Designing a minibinder against a DinB family protein

This site on a DinB family protein from Saprospirales poses a problem of mixed chemistry. Helical leucines lie among lysines and glutamines, beside a loop that carries both nonpolar and charged side chains. A binder has to cover hydrophobic surface while leaving the neighboring polar groups with partners or access to water.

Target sequence: MDCKEGTVNITRQINQLLKLVHPHAYSMPLKIFDGSTLGQHFRHIFDFYDCLLRGTSEGMVDYASRKRNEQMEKDPRYAEQAFQQVEHACHNLREGQPLMVRADFSSFLKDDRPLVGSTVGRELMFAYDHAVHHLALVKIGLKEALPEARADDHLGVAPSTLKHRNGTIHNTPKPKN

Starting minibinder, 65 residues: SMANLSPEEIAAIASTLRQLDFSAEEIVGVLRAQARRYSGNPKLAGRLRSQADRVEREAERERRQ

Computed backbone of the complex, before any changes:
Amino acid sequence: MDCKEGTVNITRQINQLLKLVHPHAYSMPLKIFDGSTLGQHFRHIFDFYDCLLRGTSEGMVDYASRKRNEQMEKDPRYAEQAFQQVEHACHNLREGQPLMVRADFSSFLKDDRPLVGSTVGRELMFAYDHAVHHLALVKIGLKEALPEARADDHLGVAPSTLKHRNGTIHNTPKPKN
Amino acid sequence: SMANLSPEEIAAIASTLRQLDFSAEEIVGVLRAQARRYSGNPKLAGRLRSQADRVEREAERERRQ
Repeated sequence: MDCKEGTVNITRQINQLLKLVHPHAYSMPLKIFDGSTLGQHFRHIFDFYDCLLRGTSEGMVDYASRKRNEQMEKDPRYAEQAFQQVEHACHNLREGQPLMVRADFSSFLKDDRPLVGSTVGRELMFAYDHAVHHLALVKIGLKEALPEARADDHLGVAPSTLKHRNGTIHNTPKPKN
Repeated sequence: SMANLSPEEIAAIASTLRQLDFSAEEIVGVLRAQARRYSGNPKLAGRLRSQADRVEREAERERRQ
């Protein structure tokens, strides 16, 4: 199995998981995530693949230049389409193709962002490992959110928040980062 | 769409949950909860329950080994 096959397999697994998640649970703040959502983790996975795919045509990848598309965080059906696009685009990649990566050393007063040599295949490995890390967190979040998906019939929130639902919570837009 | 999930796609979902180290009990719970959520689609709900029943039976067989 090469790096492209690994990408195809993991995007298919992601889309299978996305089918389980109702839009409410997908964007629900989770305690185990300190208020982050399943959708934010899937968006983070996609952003790295998206940066890589855009970078192959330019010969340079900048993972700090992420789009952070809100629909990726709000709508699991939108996310499915996005990961299908990653799967399909992956077939056209050449693993041996040279690629420069713009480093992101987030120093205080230092804005040094050097270019580091790599290949498409090496960056597919990086994006894959990054995705595996996020999927380990998604597993934990799914265990909280999927029982909470049934608890969506119990208003899907902590008991103190349930008392507030008669007030305003359903009408308040969720914050975006 | 969710309304069009085949039995094969539901089995693939269960397999992916296993690959993420969900226990058989957790997978059954997820599938049955989804069946209740989609009770307005009897075909989908029935397929979800059938897959949950298969997972449960396979886990029982493995415990008897």

All structures and changes in binding described here are computational predictions, with no measurement behind them.

At the start, the binder's first helix lays Ile13, Thr16, Leu17 and Leu20 along the target stretch from Gln13 to Leu20. Binder Phe22, in the following loop, rests against target Lys139, Leu142 and Lys143. From the second helix, Glu26 pairs with target Lys143, Val30 meets target Leu20 and Leu146, and Arg37 hydrogen-bonds to target His22. Each step is compared with the working design, meaning the best one so far.

1. Asp21Gly+Ala33Gly ranks better and becomes the working design. In the binder's loop, Asp21 only grazes target Lys139 and Lys143, whereas Gly21 makes a backbone hydrogen bond to Lys139. Glycine allows unusual backbone angles, which may help the loop settle. In the second helix, Ala33 has no steady partner and Gly33 just brushes target Glu148. Contacts also rearrange along both helices, and neither mutation can be credited alone.

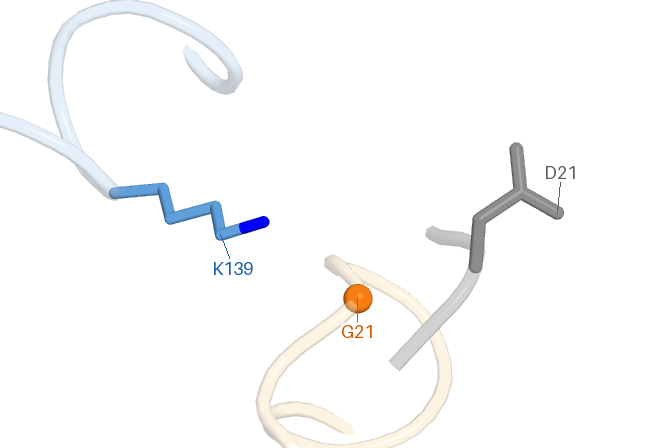
Asp21Gly beside target Lys139, with the old side chain gray, the new residue orange and the target blue. Only one of the repeated predictions is pictured each time, with dashes for its possible hydrogen bonds; the discussion ignores those that don't recur across predictions.

2. Ser1Arg+Phe22Gln ranks far worse and is dropped. No reliable binding pose emerges. Binder Ser1 hardly reaches target Arg77, but Phe22 lies against target Leu142, Lys139 and Lys143. Lysine is hydrocarbon for most of its length, so this patch suits an aromatic ring, and the polar glutamine is the likelier culprit.

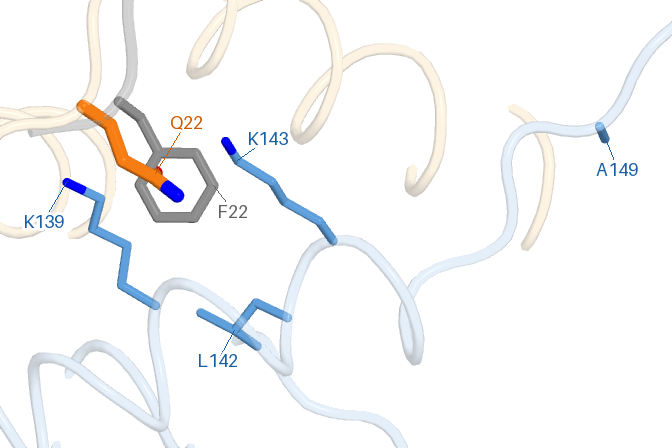
Phe22Gln with target Lys139, Leu142, Lys143 and Ala149.

3. With Thr16Val+Gln34Phe, the design ranks worse, so neither is kept. Valine retains threonine's contacts with target Gln13, Gln16 and Leu17. Binder Gln34, which by now touches target Leu20 and hydrogen-bonds to Glu148, gives way to a ring against Leu146 and Glu148. Binder Val30 also leaves target Leu20. The new packing may not repay these losses.

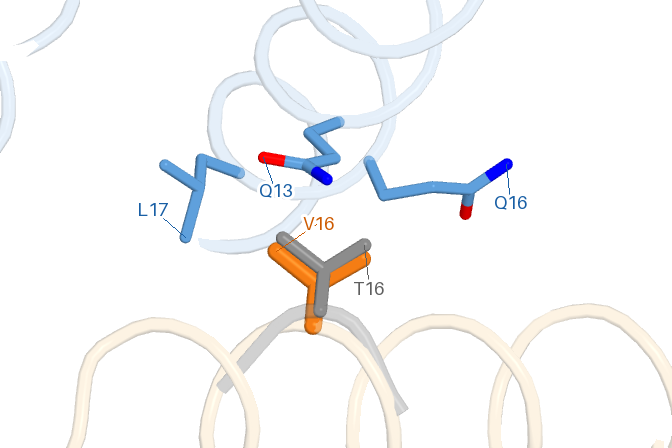
Thr16Val with target Gln13, Gln16 and Leu17.

4. Met2Tyr+Glu26Val ranks worse and is set aside. Near the binder's N-terminus, tyrosine keeps methionine's contact with target Leu20 and adds Lys19. Val26 touches target Ala149 but cannot replace glutamate's salt bridge to Lys143, a loss that plausibly outweighs the added contacts.

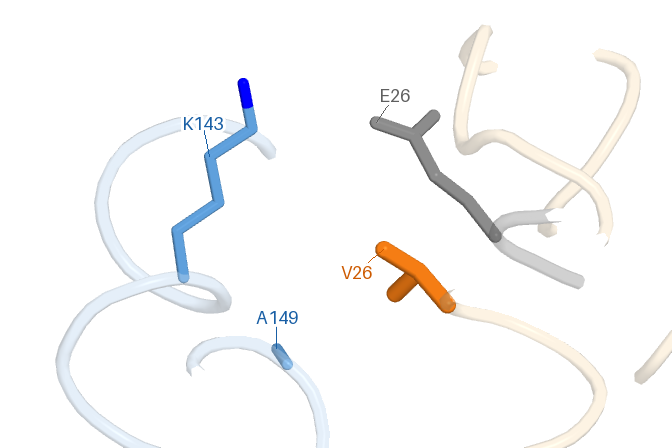
Glu26Val with target Lys143 and Ala149.

5. The pair Leu20Tyr+Val30Arg ranks far worse, leaving the working design unchanged. The variant cannot be placed with confidence. Binder Leu20 normally sits on target Leu17, and Val30 on target Leu20 and Ala149. A larger ring at one hydrophobic contact or a charge at the other could be responsible.

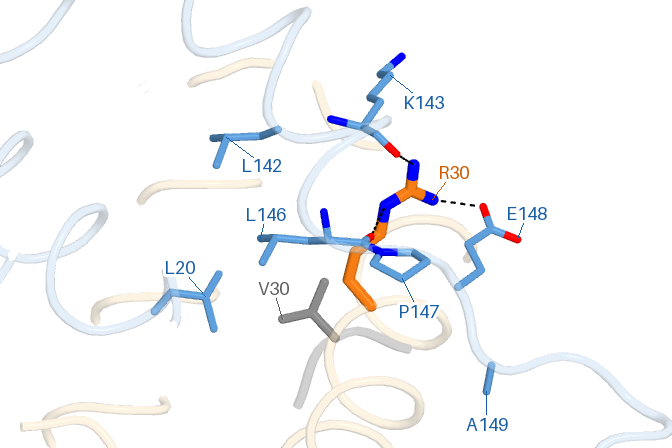
Val30Arg with target Leu20, Leu142, Lys143 and Leu146 through Ala149.

6. Val30Ile+Arg36Glu ranks better, and both mutations are carried forward. Isoleucine, one carbon larger than valine, stays on target Leu20. The pose shifts, binder Gln34 leaves that leucine, and binder Gly29 gains a hydrogen bond to target Ala149, backbone to backbone. Arg36 only skims target Glu148, while Glu36 sits near target Asp153, where like charges should repel. The gain may therefore come from the new seating, though which mutation drives it is unresolved.

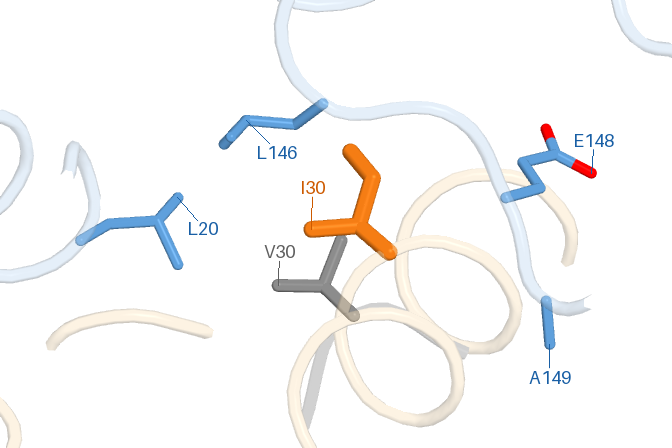
Val30Ile with target Leu20, Leu146, Glu148 and Ala149.

7. Gly29Trp+Arg37Tyr ranks far worse and is discarded. Trp29 leans on target Pro147 and loses the backbone bond to Ala149. Tyr37 still lies against target His22, but without arginine's hydrogen bond. Although binder Gln34 regains target Leu20, packing seems a poor substitute for these polar interactions.

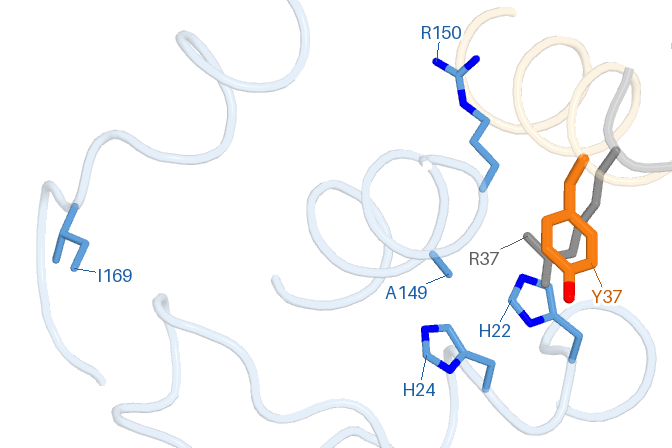
Arg37Tyr with target His22, His24, Ala149, Arg150 and Ile169.

8. After Gly21Ile+Gly29Asp, the design ranks far worse, so both glycines stay. No dependable pose is found. In the working design they bond through their backbones to target Lys139 and Ala149, respectively. Branched isoleucine may restrict the loop, while aspartate would add bulk and negative charge near target Glu148.

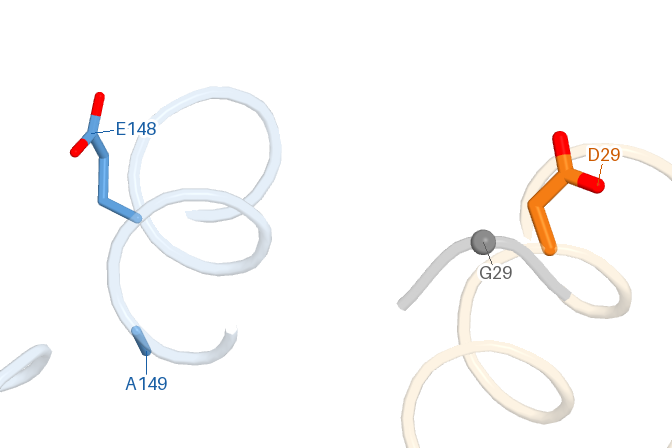
Gly29Asp with target Glu148 and Ala149.

9. Ser1Arg+Gly33Met ranks worse and is not retained. Arg1 finds no steady partner in place of serine's faint contact with target Arg77. Where Gly33 skims the target loop, Met33 presses on its Leu146 and Pro147. The binder shifts and its Gly29 loses the bond to target Ala149, suggesting that the longer side chain props the backbones apart.

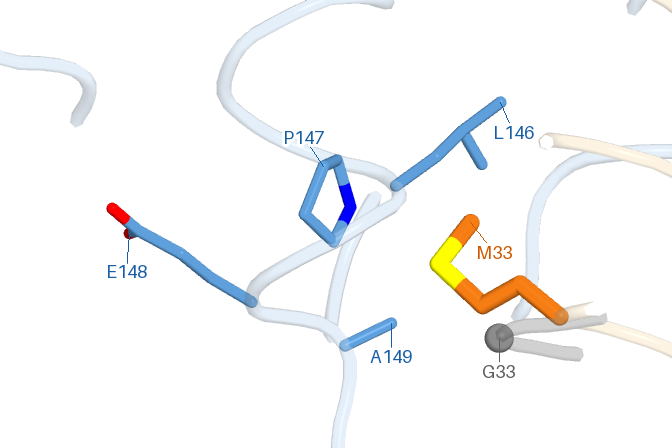
Gly33Met with target Leu146, Pro147, Glu148 and Ala149.

10. Combining Ile13Asn+Gly33Phe gives a design that ranks far worse and is dropped. Its placement is uncertain. Asparagine removes the hydrophobic surface that binder Ile13 offers target Gln16, Lys19 and Leu20, while phenylalanine may crowd the target loop that Gly33 lightly touches. Either could do the damage.

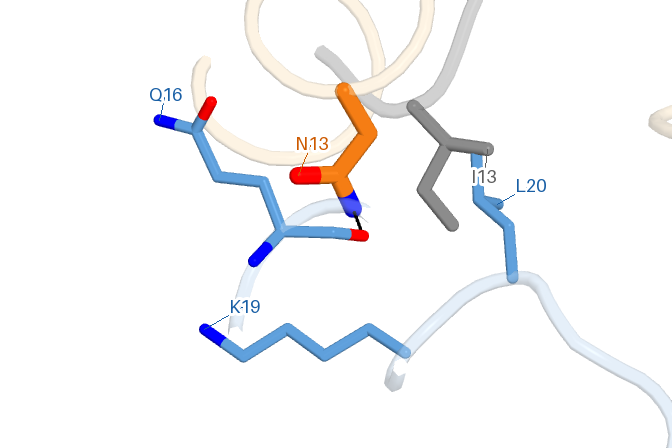
Ile13Asn with target Gln16, Lys19 and Leu20.

11. Leu20Glu alone ranks far worse, and leucine stays. The variant has no credible pose. Binder Leu20 covers target Leu17 and, in this working design, makes a backbone hydrogen bond to Lys139. Glutamate has the same backbone, so the likely trouble is its carboxylate, which is costly to strip of water beside a leucine.

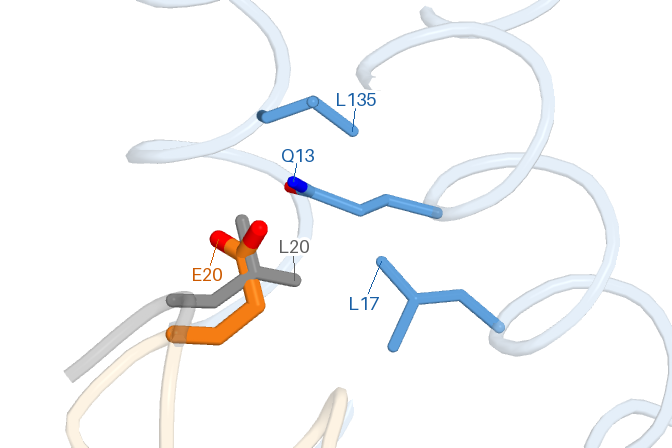
Leu20Glu with target Gln13, Leu17 and Leu135.

12. Gly29Tyr+Gly33Phe ranks far worse and goes no further. Tyr29 gives up the backbone bond to target Ala149 and only grazes Pro147. In the shifted pose, Phe33 reaches target Leu146 and Arg150, and binder Arg37 gains a salt bridge to target Asp153. These additions apparently cannot replace the close approach that the glycines allow.

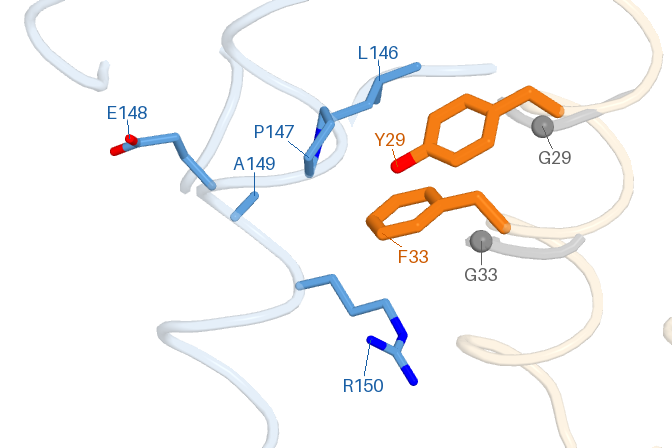
Gly29Tyr+Gly33Phe with target Leu146 through Arg150.

13. With Val28Ala, the design ranks far better and takes over as the working design. Val28, in the second helix, has no steady target contact, and alanine scarcely reaches target Ala149. Binder Arg32 now settles against Ala149 as well. Alanine favors helices more than valine does and may help this one sit well, but the contacts alone do not explain so large a gain.

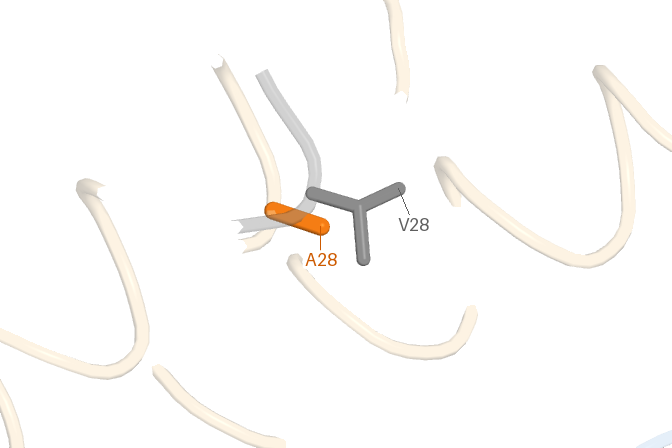
Val28Ala, with no target residue close enough to be drawn.

14. Leu20Lys+Glu36Thr ranks far worse and is rejected. No trustworthy pose results. Threonine removes a negative charge near target Asp153, but also replaces a glutamate that now rests on target Ala149. Lysine puts a charge where binder Leu20 meets target Leu17. Together with step 11, this suggests that position 20 dislikes either charge, although lysine is not tested alone.

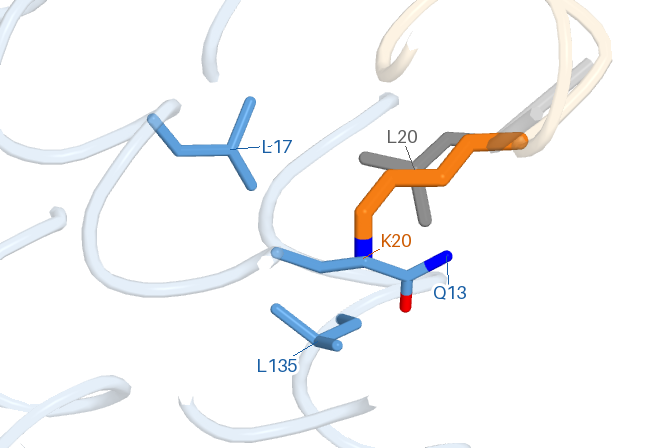
Leu20Lys, laid onto the earlier design's pose, with target Gln13, Leu17 and Leu135.

15. The single mutation Gly29Ala ranks far worse, so glycine remains. Ala29 merely brushes target Glu148, and the backbone bond to Ala149 disappears. The shifted binder picks up some packing elsewhere, but its Met2 and Ile13 both lose target Leu20, and Ile13 also loses Lys19. Even a methyl group seems too much here, which fits every larger replacement tried.

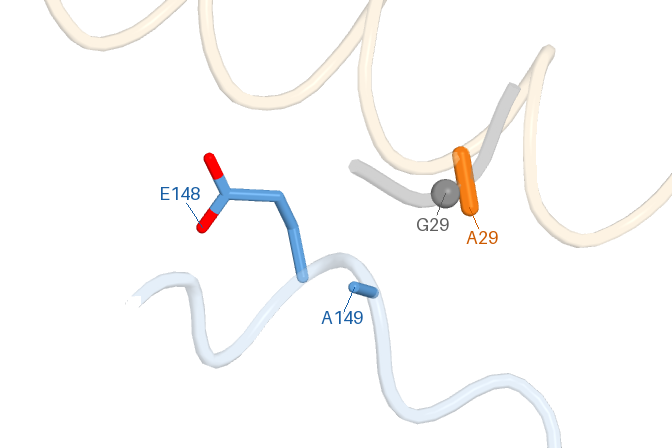
Gly29Ala with target Glu148 and Ala149.

16. Phe22Tyr+Glu26Asp ranks far worse and is not adopted. Tyr22 keeps target Lys139 and Lys143 and hydrogen-bonds to the Lys139 backbone, but loses Leu142. Asp26 preserves the salt bridge to target Lys143. As the pose shifts, binder Ile30 leaves target Leu146, and binder Arg32 and Glu36 leave target Ala149. These modest chemical changes appear to unseat the second helix.

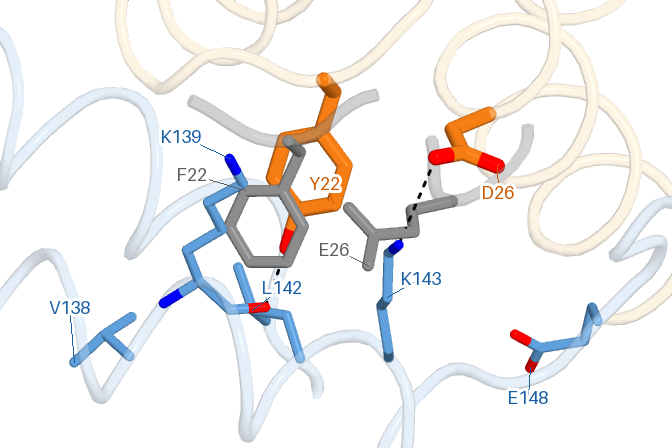
Phe22Tyr+Glu26Asp with target Val138, Lys139, Leu142, Lys143 and Glu148.

17. By itself, Glu26Asp ranks far worse, and glutamate is kept. The salt bridge to target Lys143 survives, yet binder Arg32 and Glu36 again lose target Ala149, and Arg37 loses its hydrogen bond to target His22. Aspartate is one methylene shorter, so reaching the lysine may pull the helix from its other partners. This mutation could suffice to explain step 16, leaving tyrosine's own effect unknown.

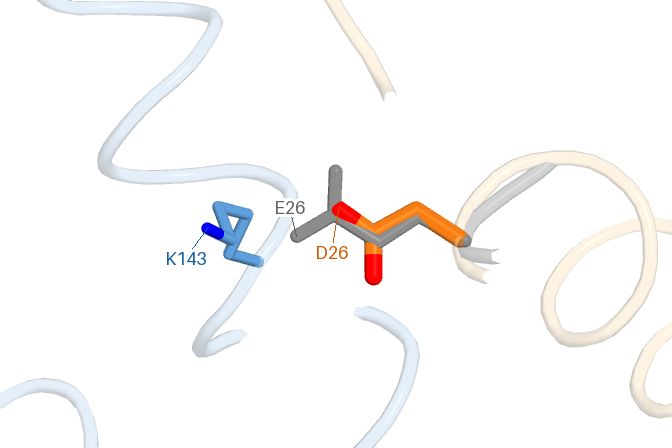
Glu26Asp with target Lys143, the old binder laid onto the new pose.

The best design overall comes from step 13. It carries Asp21Gly+Val28Ala+Val30Ile+Ala33Gly+Arg36Glu and ranks far better than the start.

Final sequence: SMANLSPEEIAAIASTLRQLGFSAEEIAGILRGQAERYSGNPKLAGRLRSQADRVEREAERERRQ

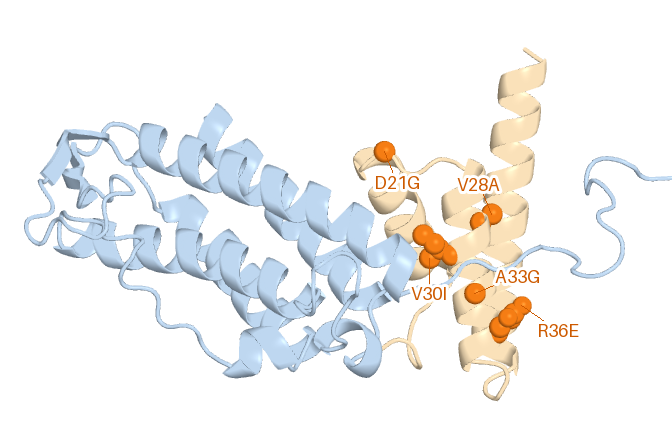
The whole final complex, with the target pale blue, the binder pale orange and side chains that differ from the start as orange spheres.

Against this target, the predictions favor a hydrophobic center: binder Ile13, Leu17 and Ile30 around target Leu20, binder Leu20 on target Leu17, and binder Phe22 against target Leu142 and the neighboring lysines. Around it, they favor polar side chains with enough reach, most clearly Glu26 for target Lys143 and probably Arg37 for target His22.

They also favor small residues in the binder's loop and second helix. Gly29, whose backbone bonds to target Ala149, and Ala28 are supported by single mutations, while Gly21 and Gly33 are supported only by pairs. The changes to avoid are polar or charged groups in the hydrophobic center, a shorter acid at position 26, bulk at position 33, and any side chain at position 29.